# Mutations at the interface of a nanobody and a ubiquitin-like protein

The target is a ubiquitin-like domain-containing protein from sordariomyceta.

Target sequence: MLIKVRTLTGKEIELDVEADNKIERVKEKVEEKEGIPPVQQRLIYGGKQMADDKLVQDYDLEPGATLHLVLALRGGI

Starting nanobody, numbered sequentially along the chain: ELQLVESGGGLVQAGGSLTVSCAASGFTSGILVEGWSRQAPGKERELVAAIFSDGSTYYADTVKGRFTISRDNAKNTLYLQMNSLKPEDTAMYYCAKLVFRGGRDYEYWGQGTQVTVSG

The predicted pose of the binder on its target:
């Protein structure tokens, strides 16, 4: 399933994700394209921050959905 | 209609300080994140600082320790306090907000305010 990830800089990337992927895996795919470590990523969809241990299917994403990526402080550091 | 208006930009000498503001009109609720991005001539726009609805913050490594993001909810105004300014901080500074309303996420941008740091 192809989705879009958009940043607060106006940049947009395309990801191929599976319904059974964890959000942690989605963040790893972002890292592969952008070099941003998953711990620095917050993904937002439908008014919610996406949790790492949830699945893509838990958020009812459709093909072409836009996720919003915002960089965040590293947790616990 | 939600509108974002930046202000407070100007010319400042290296080592100086400046505060830029982003006033929101028509804005009431649903903010997920607010932030400042900047674009220097010939460069891509970069995220400088953000504040999330849970109160947590982000700062780019290039500004960490020098810039502070804050908001005044009573005035619907977002601030960026910039200290120890350097010539490389010269850019157009844009306010942005991600808002959840009507079951959708919306991205709002201001027109920008110019900050010029002379060495």
């Amino acid at each position: 399933m192809l989705i879009k990830v958009r940043t607060l800089t106006g940049k947009e990337i395309e990801l191929d994700v599976e319904a059974d992927n964890k959000i942690e895996r989605v963040k790893e795919k972002v890292e592969e394209k952008e070099g941003i470590p998953p711990v620095q990523q917050r993904l937002i969809y439908g008014g919610k921050q996406m949790a790492d241990d949830k699945l893509v299917q838990d958020y009812d994403l459709e093909p072409g959905a836009t996720l919003h990526l915002v960089l965040a402080l590293r947790g616990g550091i | 209609e939600l509108q974002l208006v930046e202000s407070g930009g100007g010319l400042v000498q290296a080592g100086g300080s400046l505060t830029v503001s982003c006033a929101a009109s028509g804005f009431t609720s649903g903010i997920l994140v607010e932030g400042w991005s900047r674009q220097a001539p010939g460069k891509e726009r970069e995220l400088v600082a953000a504040i999330f609805s849970d109160g947590s913050t982000y700062y780019a490594d290039t500004v960490k320790g020098r810039f502070t993001i804050s908001r005044d909810n009573a005035k619907n105004t977002l601030y960026l306090q910039m200290n120890s300014l350097k010539p490389e901080d010269t850019a157009m500074y844009y306010c942005a907000k991600l808002v959840f309303r009507g079951g959708r996420d919306y991205e709002y941008w201001g027109q920008g305010t110019q900050v010029t740091v002379s060495g």

Nothing here is measured in the laboratory: all structures and effects on binding are computed predictions.

## The CDR loops at target R42, G46 and G47

Trial 1 makes F52E, F100N and D105L in the starting binder, the initial reference. F52 rests on target R42 and V70, and F100 on target G46 and G47. D105 hydrogen-bonds to the backbone of both glycines and touches target H68. By the model's reckoning, the variant is a far weaker binder. Its pose is uncertain, and no single mutation can be blamed.

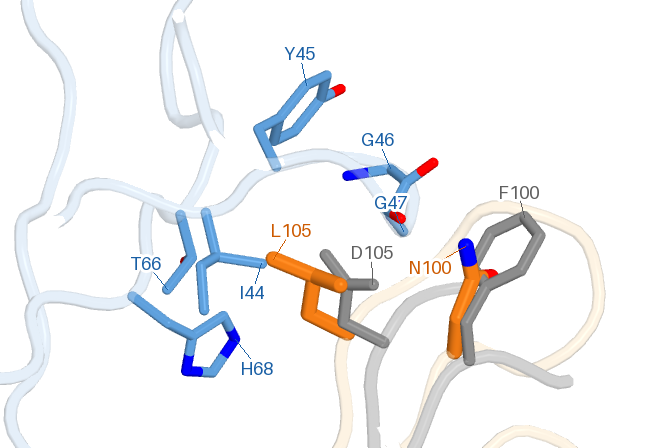
D105L and F100N overlaid on the reference pose near target G46, G47 and H68, with old side chains gray, new ones orange and target residues blue. These views use one predicted model apiece and draw its polar contacts as dashes; only those that persist from model to model count as bonds in the text.

Trial 2 combines L32F, F52M and D54K. Binder L32 touches target G47, F52 covers target R42 and V70, and D54 forms a salt bridge with R42. Following these mutations, the predicted complex is less stable. No reliable pose emerges, though lysine near R42 plausibly turns attraction into repulsion.

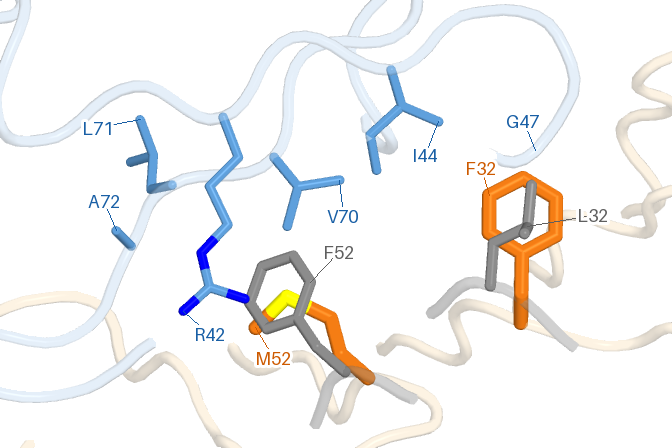
F52M and L32F with target R42, G47 and V70.

Trial 3 introduces L32R, A50G and D105N, where the binder respectively touches target G47, grazes V70 and bonds to the G46–G47 backbone. Carrying these, it forms a much weaker modelled interaction. The new contacts are unresolved; neutral asparagine may be a poorer backbone partner than aspartate.

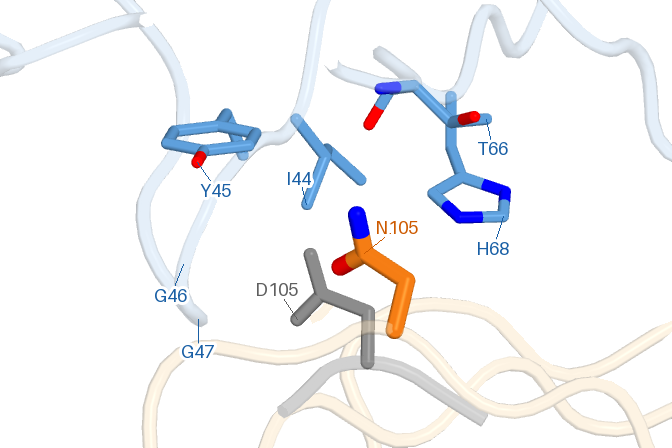
D105N overlaid on the reference pose near target G46, G47 and H68.

Trial 4 makes S56N at a serine that hydrogen-bonds to target R42. Predicted binding resembles that of the reference, which is retained. N56 lies against R42 without that bond, and binder L47 gains contact with target L8, so the bond seems dispensable or compensated.

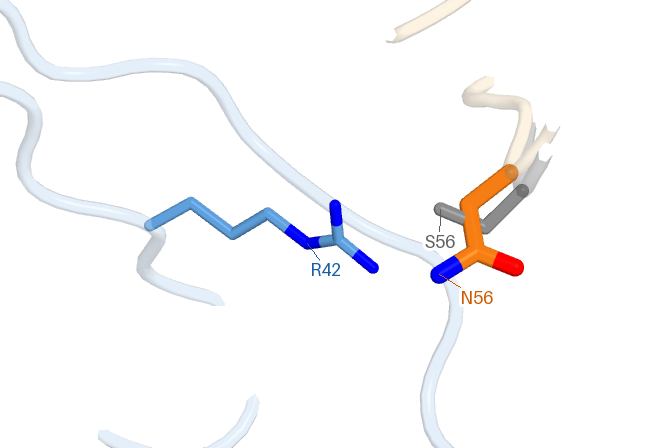
S56N beside target R42.

Trial 5, F100L, replaces the CDR3 ring lying over target G46 and G47. The model rates the variant a weaker binder and cannot place it reliably. Glycines leave their backbone exposed, and a flat ring probably covers it better than branched leucine.

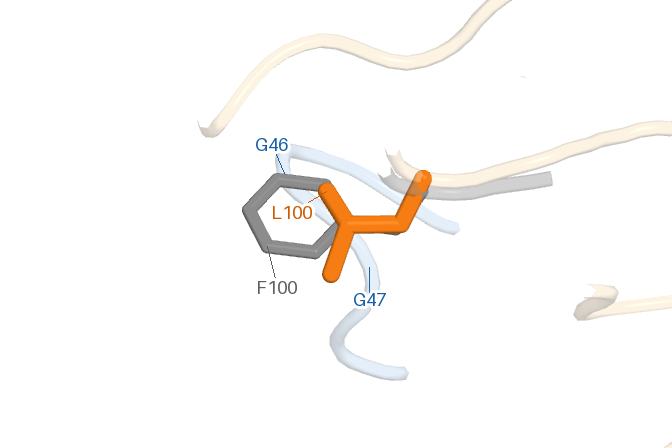
F100L with target G46 and G47.

## CDR2 and CDR3 around target R42, R6 and the glycine loop

Trial 6 combines F52D, T57L and E107D. F52 sits on target R42 and V70, T57 grazes target L73, and E107 forms a salt bridge with target R6 while touching L8. With these mutations, the computed complex is more stable, and the variant becomes the reference.

D52 now pairs with R42, the shorter D107 keeps its R6 bridge but leaves L8, and L57 still only grazes L73. Binder L47 gains contact with L8 as V33 loses it, and binder D54 and S56 lose their bonds to R42. The new charge pair may contribute, but its effect is not isolated.

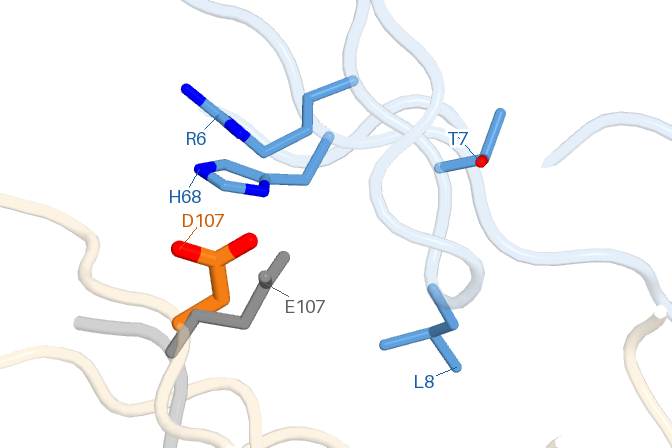
E107D with target R6, L8 and H68.

Trial 7 makes S53D at a CDR2 position with no persistent target contact. The binder's predicted interaction matches that of the reference, and the mutation is not kept. D53 also lacks a steady partner, which probably explains the tolerance.

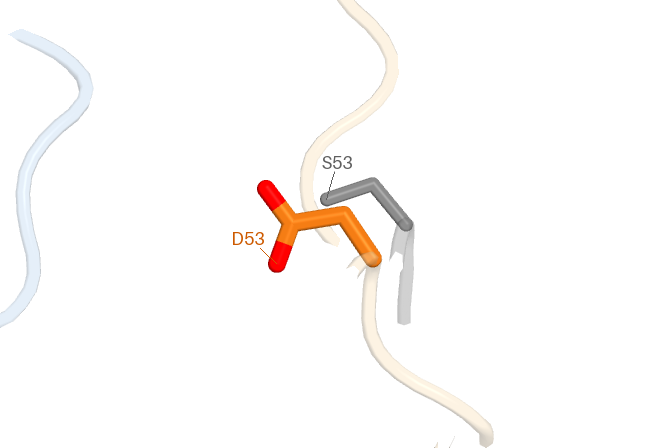
S53D, with no target residue near enough to draw.

Trial 8 introduces D52N, F100H and D105S, changing the acid paired with target R42 and both CDR3 residues on target G46 and G47. Modelled binding trails that of the reference. N52 hydrogen-bonds to the backbone of target L71, and H100 stays on the glycines and bonds to G47, but S105 only brushes the surface. The new bonds apparently do not repay the loss of those made by the two aspartates.

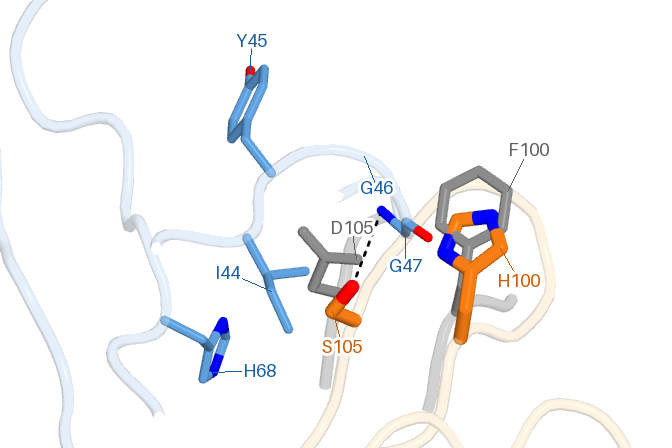
D105S and F100H with target G46, G47 and H68.

Trial 9 makes D52Y, L57P and D105Y, at residues that respectively pair with target R42, graze L73 and bond to the glycine loop. The model judges this variant a far weaker binder. Its placement is uncertain; bulky rings replacing acids, or proline constraining CDR2, could each contribute.

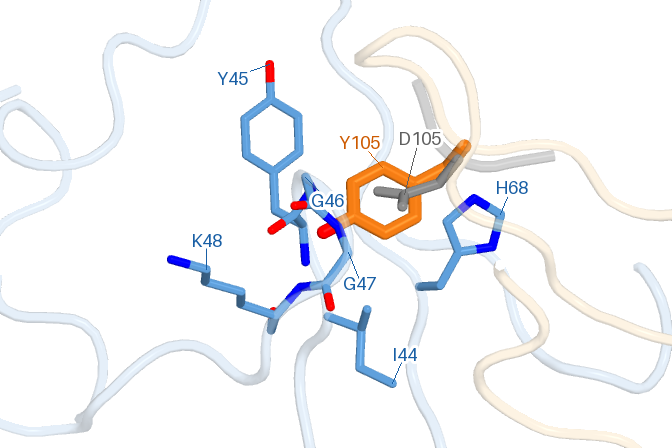
D105Y overlaid on the reference pose near target G46, G47 and H68.

## The target face around L8, I44, H68 and V70

Trial 10, L98W, enlarges a CDR3 residue seated against target I44 and H68. After this mutation, the predicted complex is far less stable. There is no dependable pose, but tryptophan is probably too large for the space leucine fills.

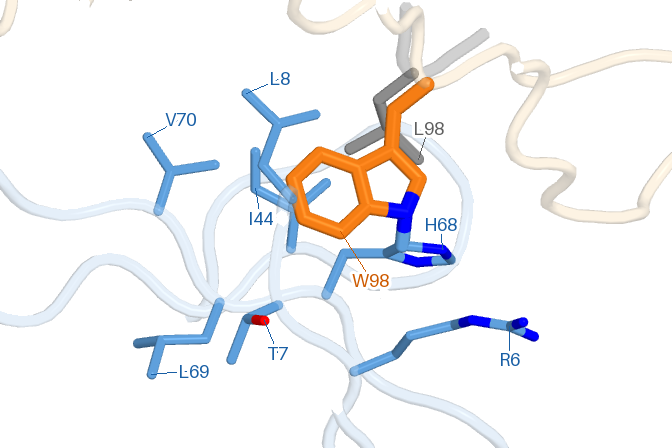
L98W with target L8, I44, H68 and V70.

Trial 11 combines V33G, D105Y and D107E. V33 touches target V70, D105 holds the target's glycine loop, and D107 pairs with target R6. So mutated, the binder forms a much weaker computed interaction, with unresolved geometry. Glutamate also reaches R6 in the starting design, making the other two mutations likelier causes.

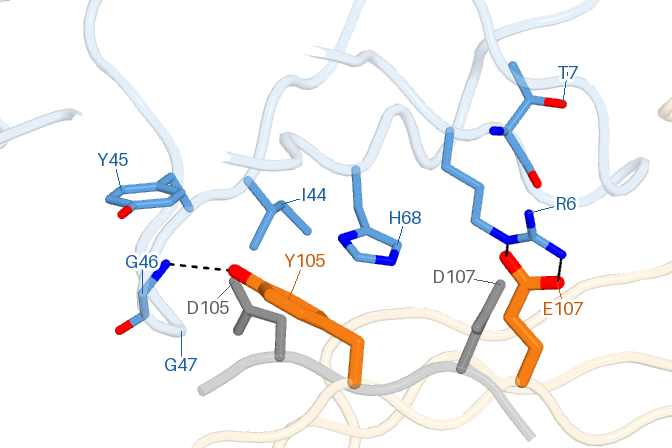
D105Y and D107E with target R6, G46, G47 and H68.

Trial 12 makes L57Y, L98I and D107I, where the binder respectively grazes target L73, contacts I44 and H68, and pairs with R6. Predicted binding falls below that of the reference. Y57 skims target L73 and R74, and both isoleucines meet target L8 and H68. Binder W109 trades its packing against target L8 and T9 for a bond to the L8 backbone. The new nonpolar contacts seem not to replace the salt bridge and lost packing.

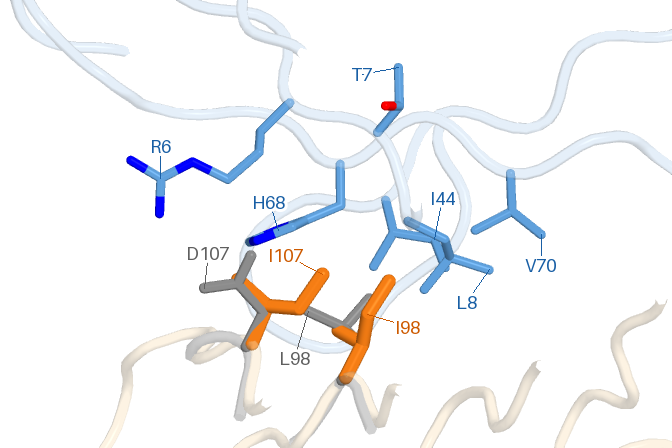
D107I and L98I with target R6, L8, I44 and H68.

Trial 13 makes D105V alone, at the aspartate bonded to the backbone of target G46 and G47. By the model's estimate, the variant is a far weaker binder, and its pose is unsettled. Valine's side chain cannot accept hydrogen bonds, which suggests that these bonds anchor CDR3 and fits the earlier losses involving this position.

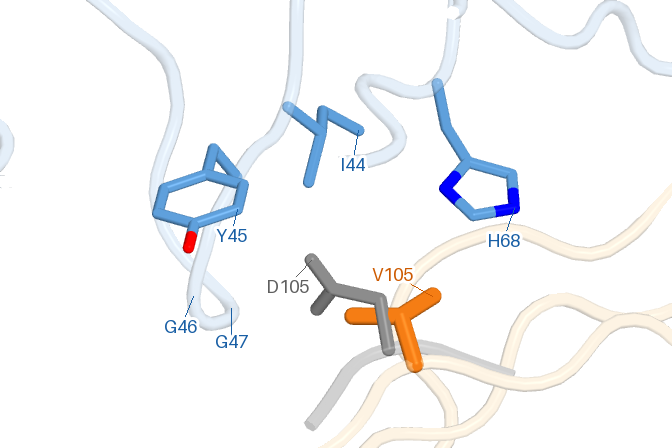
D105V with target G46, G47 and H68.

Trial 14, L32H, changes the CDR1 leucine touching target G47. The resulting modelled complex is less stable. H32 keeps that contact and adds target I44, so the contacts do not explain the decline.

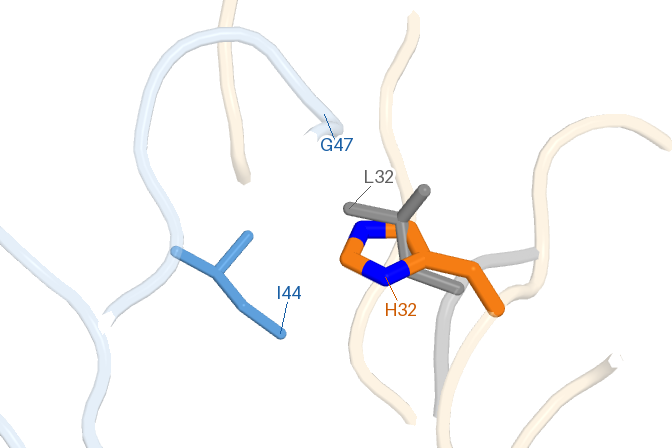
L32H with target I44 and G47.

Trial 15 combines Y58F, L98T and D105A. Y58 lies against target L71, L98 against target I44 and H68, and D105 on the glycine loop. With these, the binder's expected interaction is much weaker. New contacts cannot be assigned, but alanine, like valine, lacks the carboxylate that bonds to the loop.

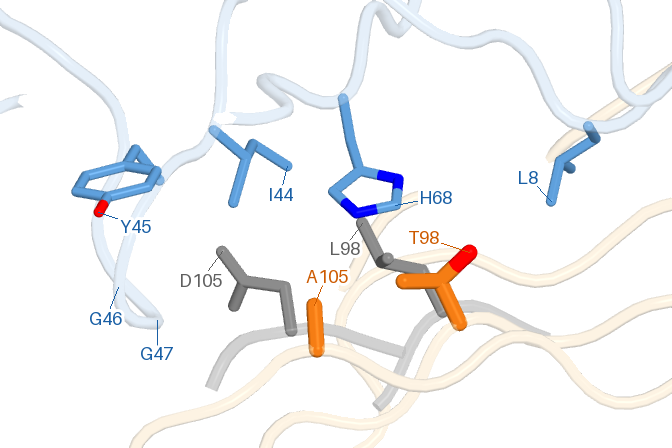
D105A and L98T with target I44, G46, G47 and H68.

Trial 16 introduces V33M, A96L and L98I, at residues that respectively touch target V70, graze L8, and contact I44 and H68. Computed binding trails that of the reference. The pose is unclear; larger or differently branched side chains may crowd this face.

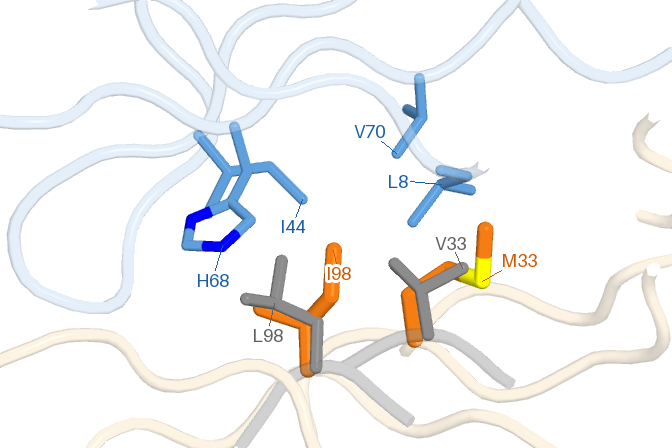
L98I and V33M with target L8, I44, H68 and V70.

Trial 17 makes L32Y, L98N and D105S, altering the binder's contacts with target G47, with I44 and H68, and with the glycine backbone. The model predicts a far weaker binder, without a trustworthy pose. Besides losing D105, the variant may pay for placing a polar amide against nonpolar I44.

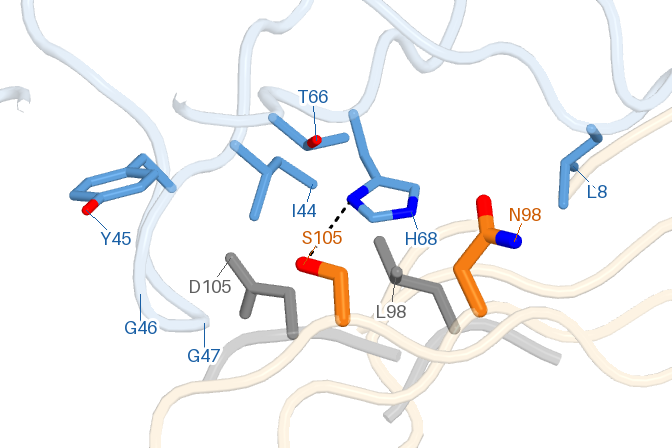
D105S and L98N with target I44, G46, G47 and H68.

## Target V70–L73 and the arginines

Trial 18, D52H, replaces the CDR2 aspartate paired with target R42. Following this mutation, the predicted complex is far more stable, and the variant becomes the reference.

H52 hydrogen-bonds to target R42 and the L71 backbone while packing against R42, V70 and A72. Binder D54 regains its salt bridge with R42, and S56 its hydrogen bond. Histidine appears to unite the ring packing of phenylalanine with the backbone bond seen for asparagine, while leaving R42 available to its neighbours.

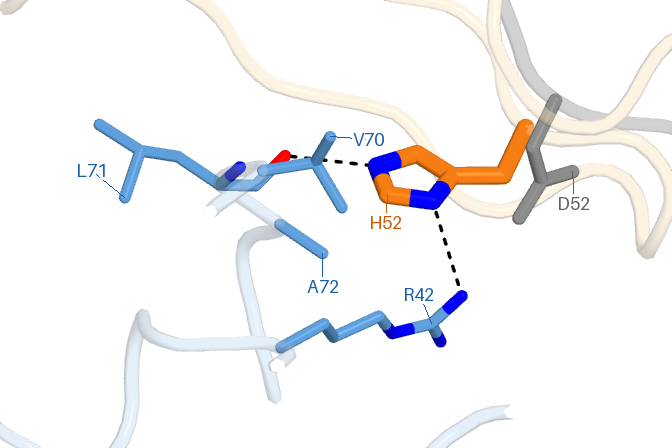
D52H with target R42, V70, L71 and A72.

Trial 19 combines Y58L, Y59D and D107Y. Y58 lies along target L71–L73, Y59 grazes L73, and D107 pairs with target R6. Carrying these, the binder forms a much weaker predicted interaction. Its contacts are undetermined, though losing the Y58 ring or the R6 salt bridge could account for the drop.

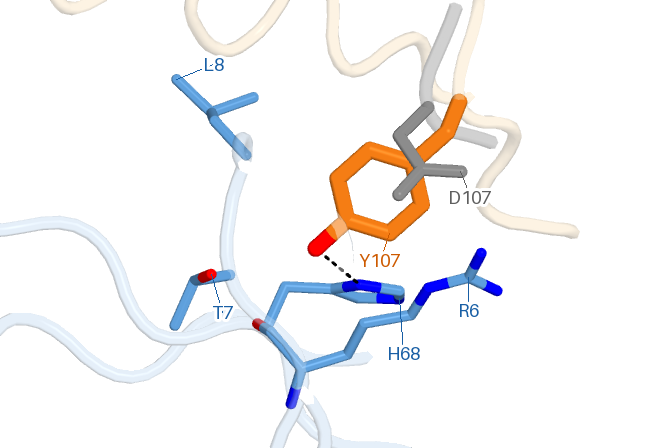
D107Y with target R6, L8 and H68.

## The whole interface

The best design comes from trial 18 and carries F52H, T57L and E107D relative to the start. It is predicted to bind far better than the starting nanobody, with moderate confidence in the modelled interface.

Final sequence: ELQLVESGGGLVQAGGSLTVSCAASGFTSGILVEGWSRQAPGKERELVAAIHSDGSLYYADTVKGRFTISRDNAKNTLYLQMNSLKPEDTAMYYCAKLVFRGGRDYDYWGQGTQVTVSG

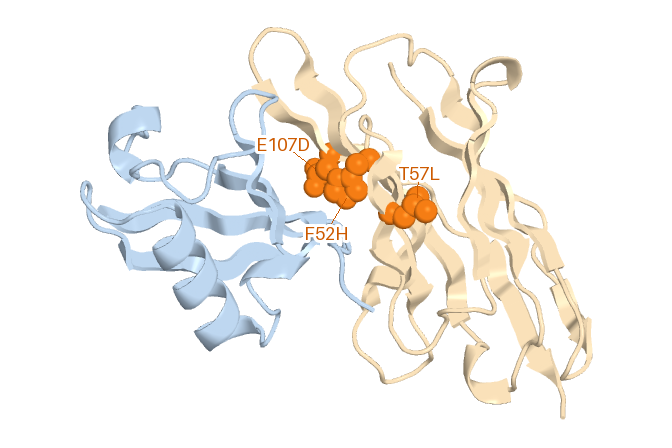
The final complex, with the target pale blue, the binder pale orange and side chains that differ from the start as orange spheres.

The predictions favor nonpolar packing on the target's L8, I44 and V70 face, bordered by specific polar contacts. In the binder, that means leucine at 98 against target I44 and H68, V33 on V70, and framework L47 and W109 around L8. The target's G46–G47 loop is best served by aspartate at binder position 105, phenylalanine at 100 and leucine at 32.

At target R42, the predictions favor histidine at binder position 52, which both packs and hydrogen-bonds, supported by D54 and S56. Binder Y58 covers target L71–L73, L57 bonds to L73 backbone to backbone, and an acid at 107 pairs with target R6, although these positions are never varied alone.

The models disfavor replacing binder D105, enlarging L98 to tryptophan, or making F100L or L32H. Less directly, the combined trials argue against a polar residue at 98, a positive charge at 54 and loss of the acid at 107.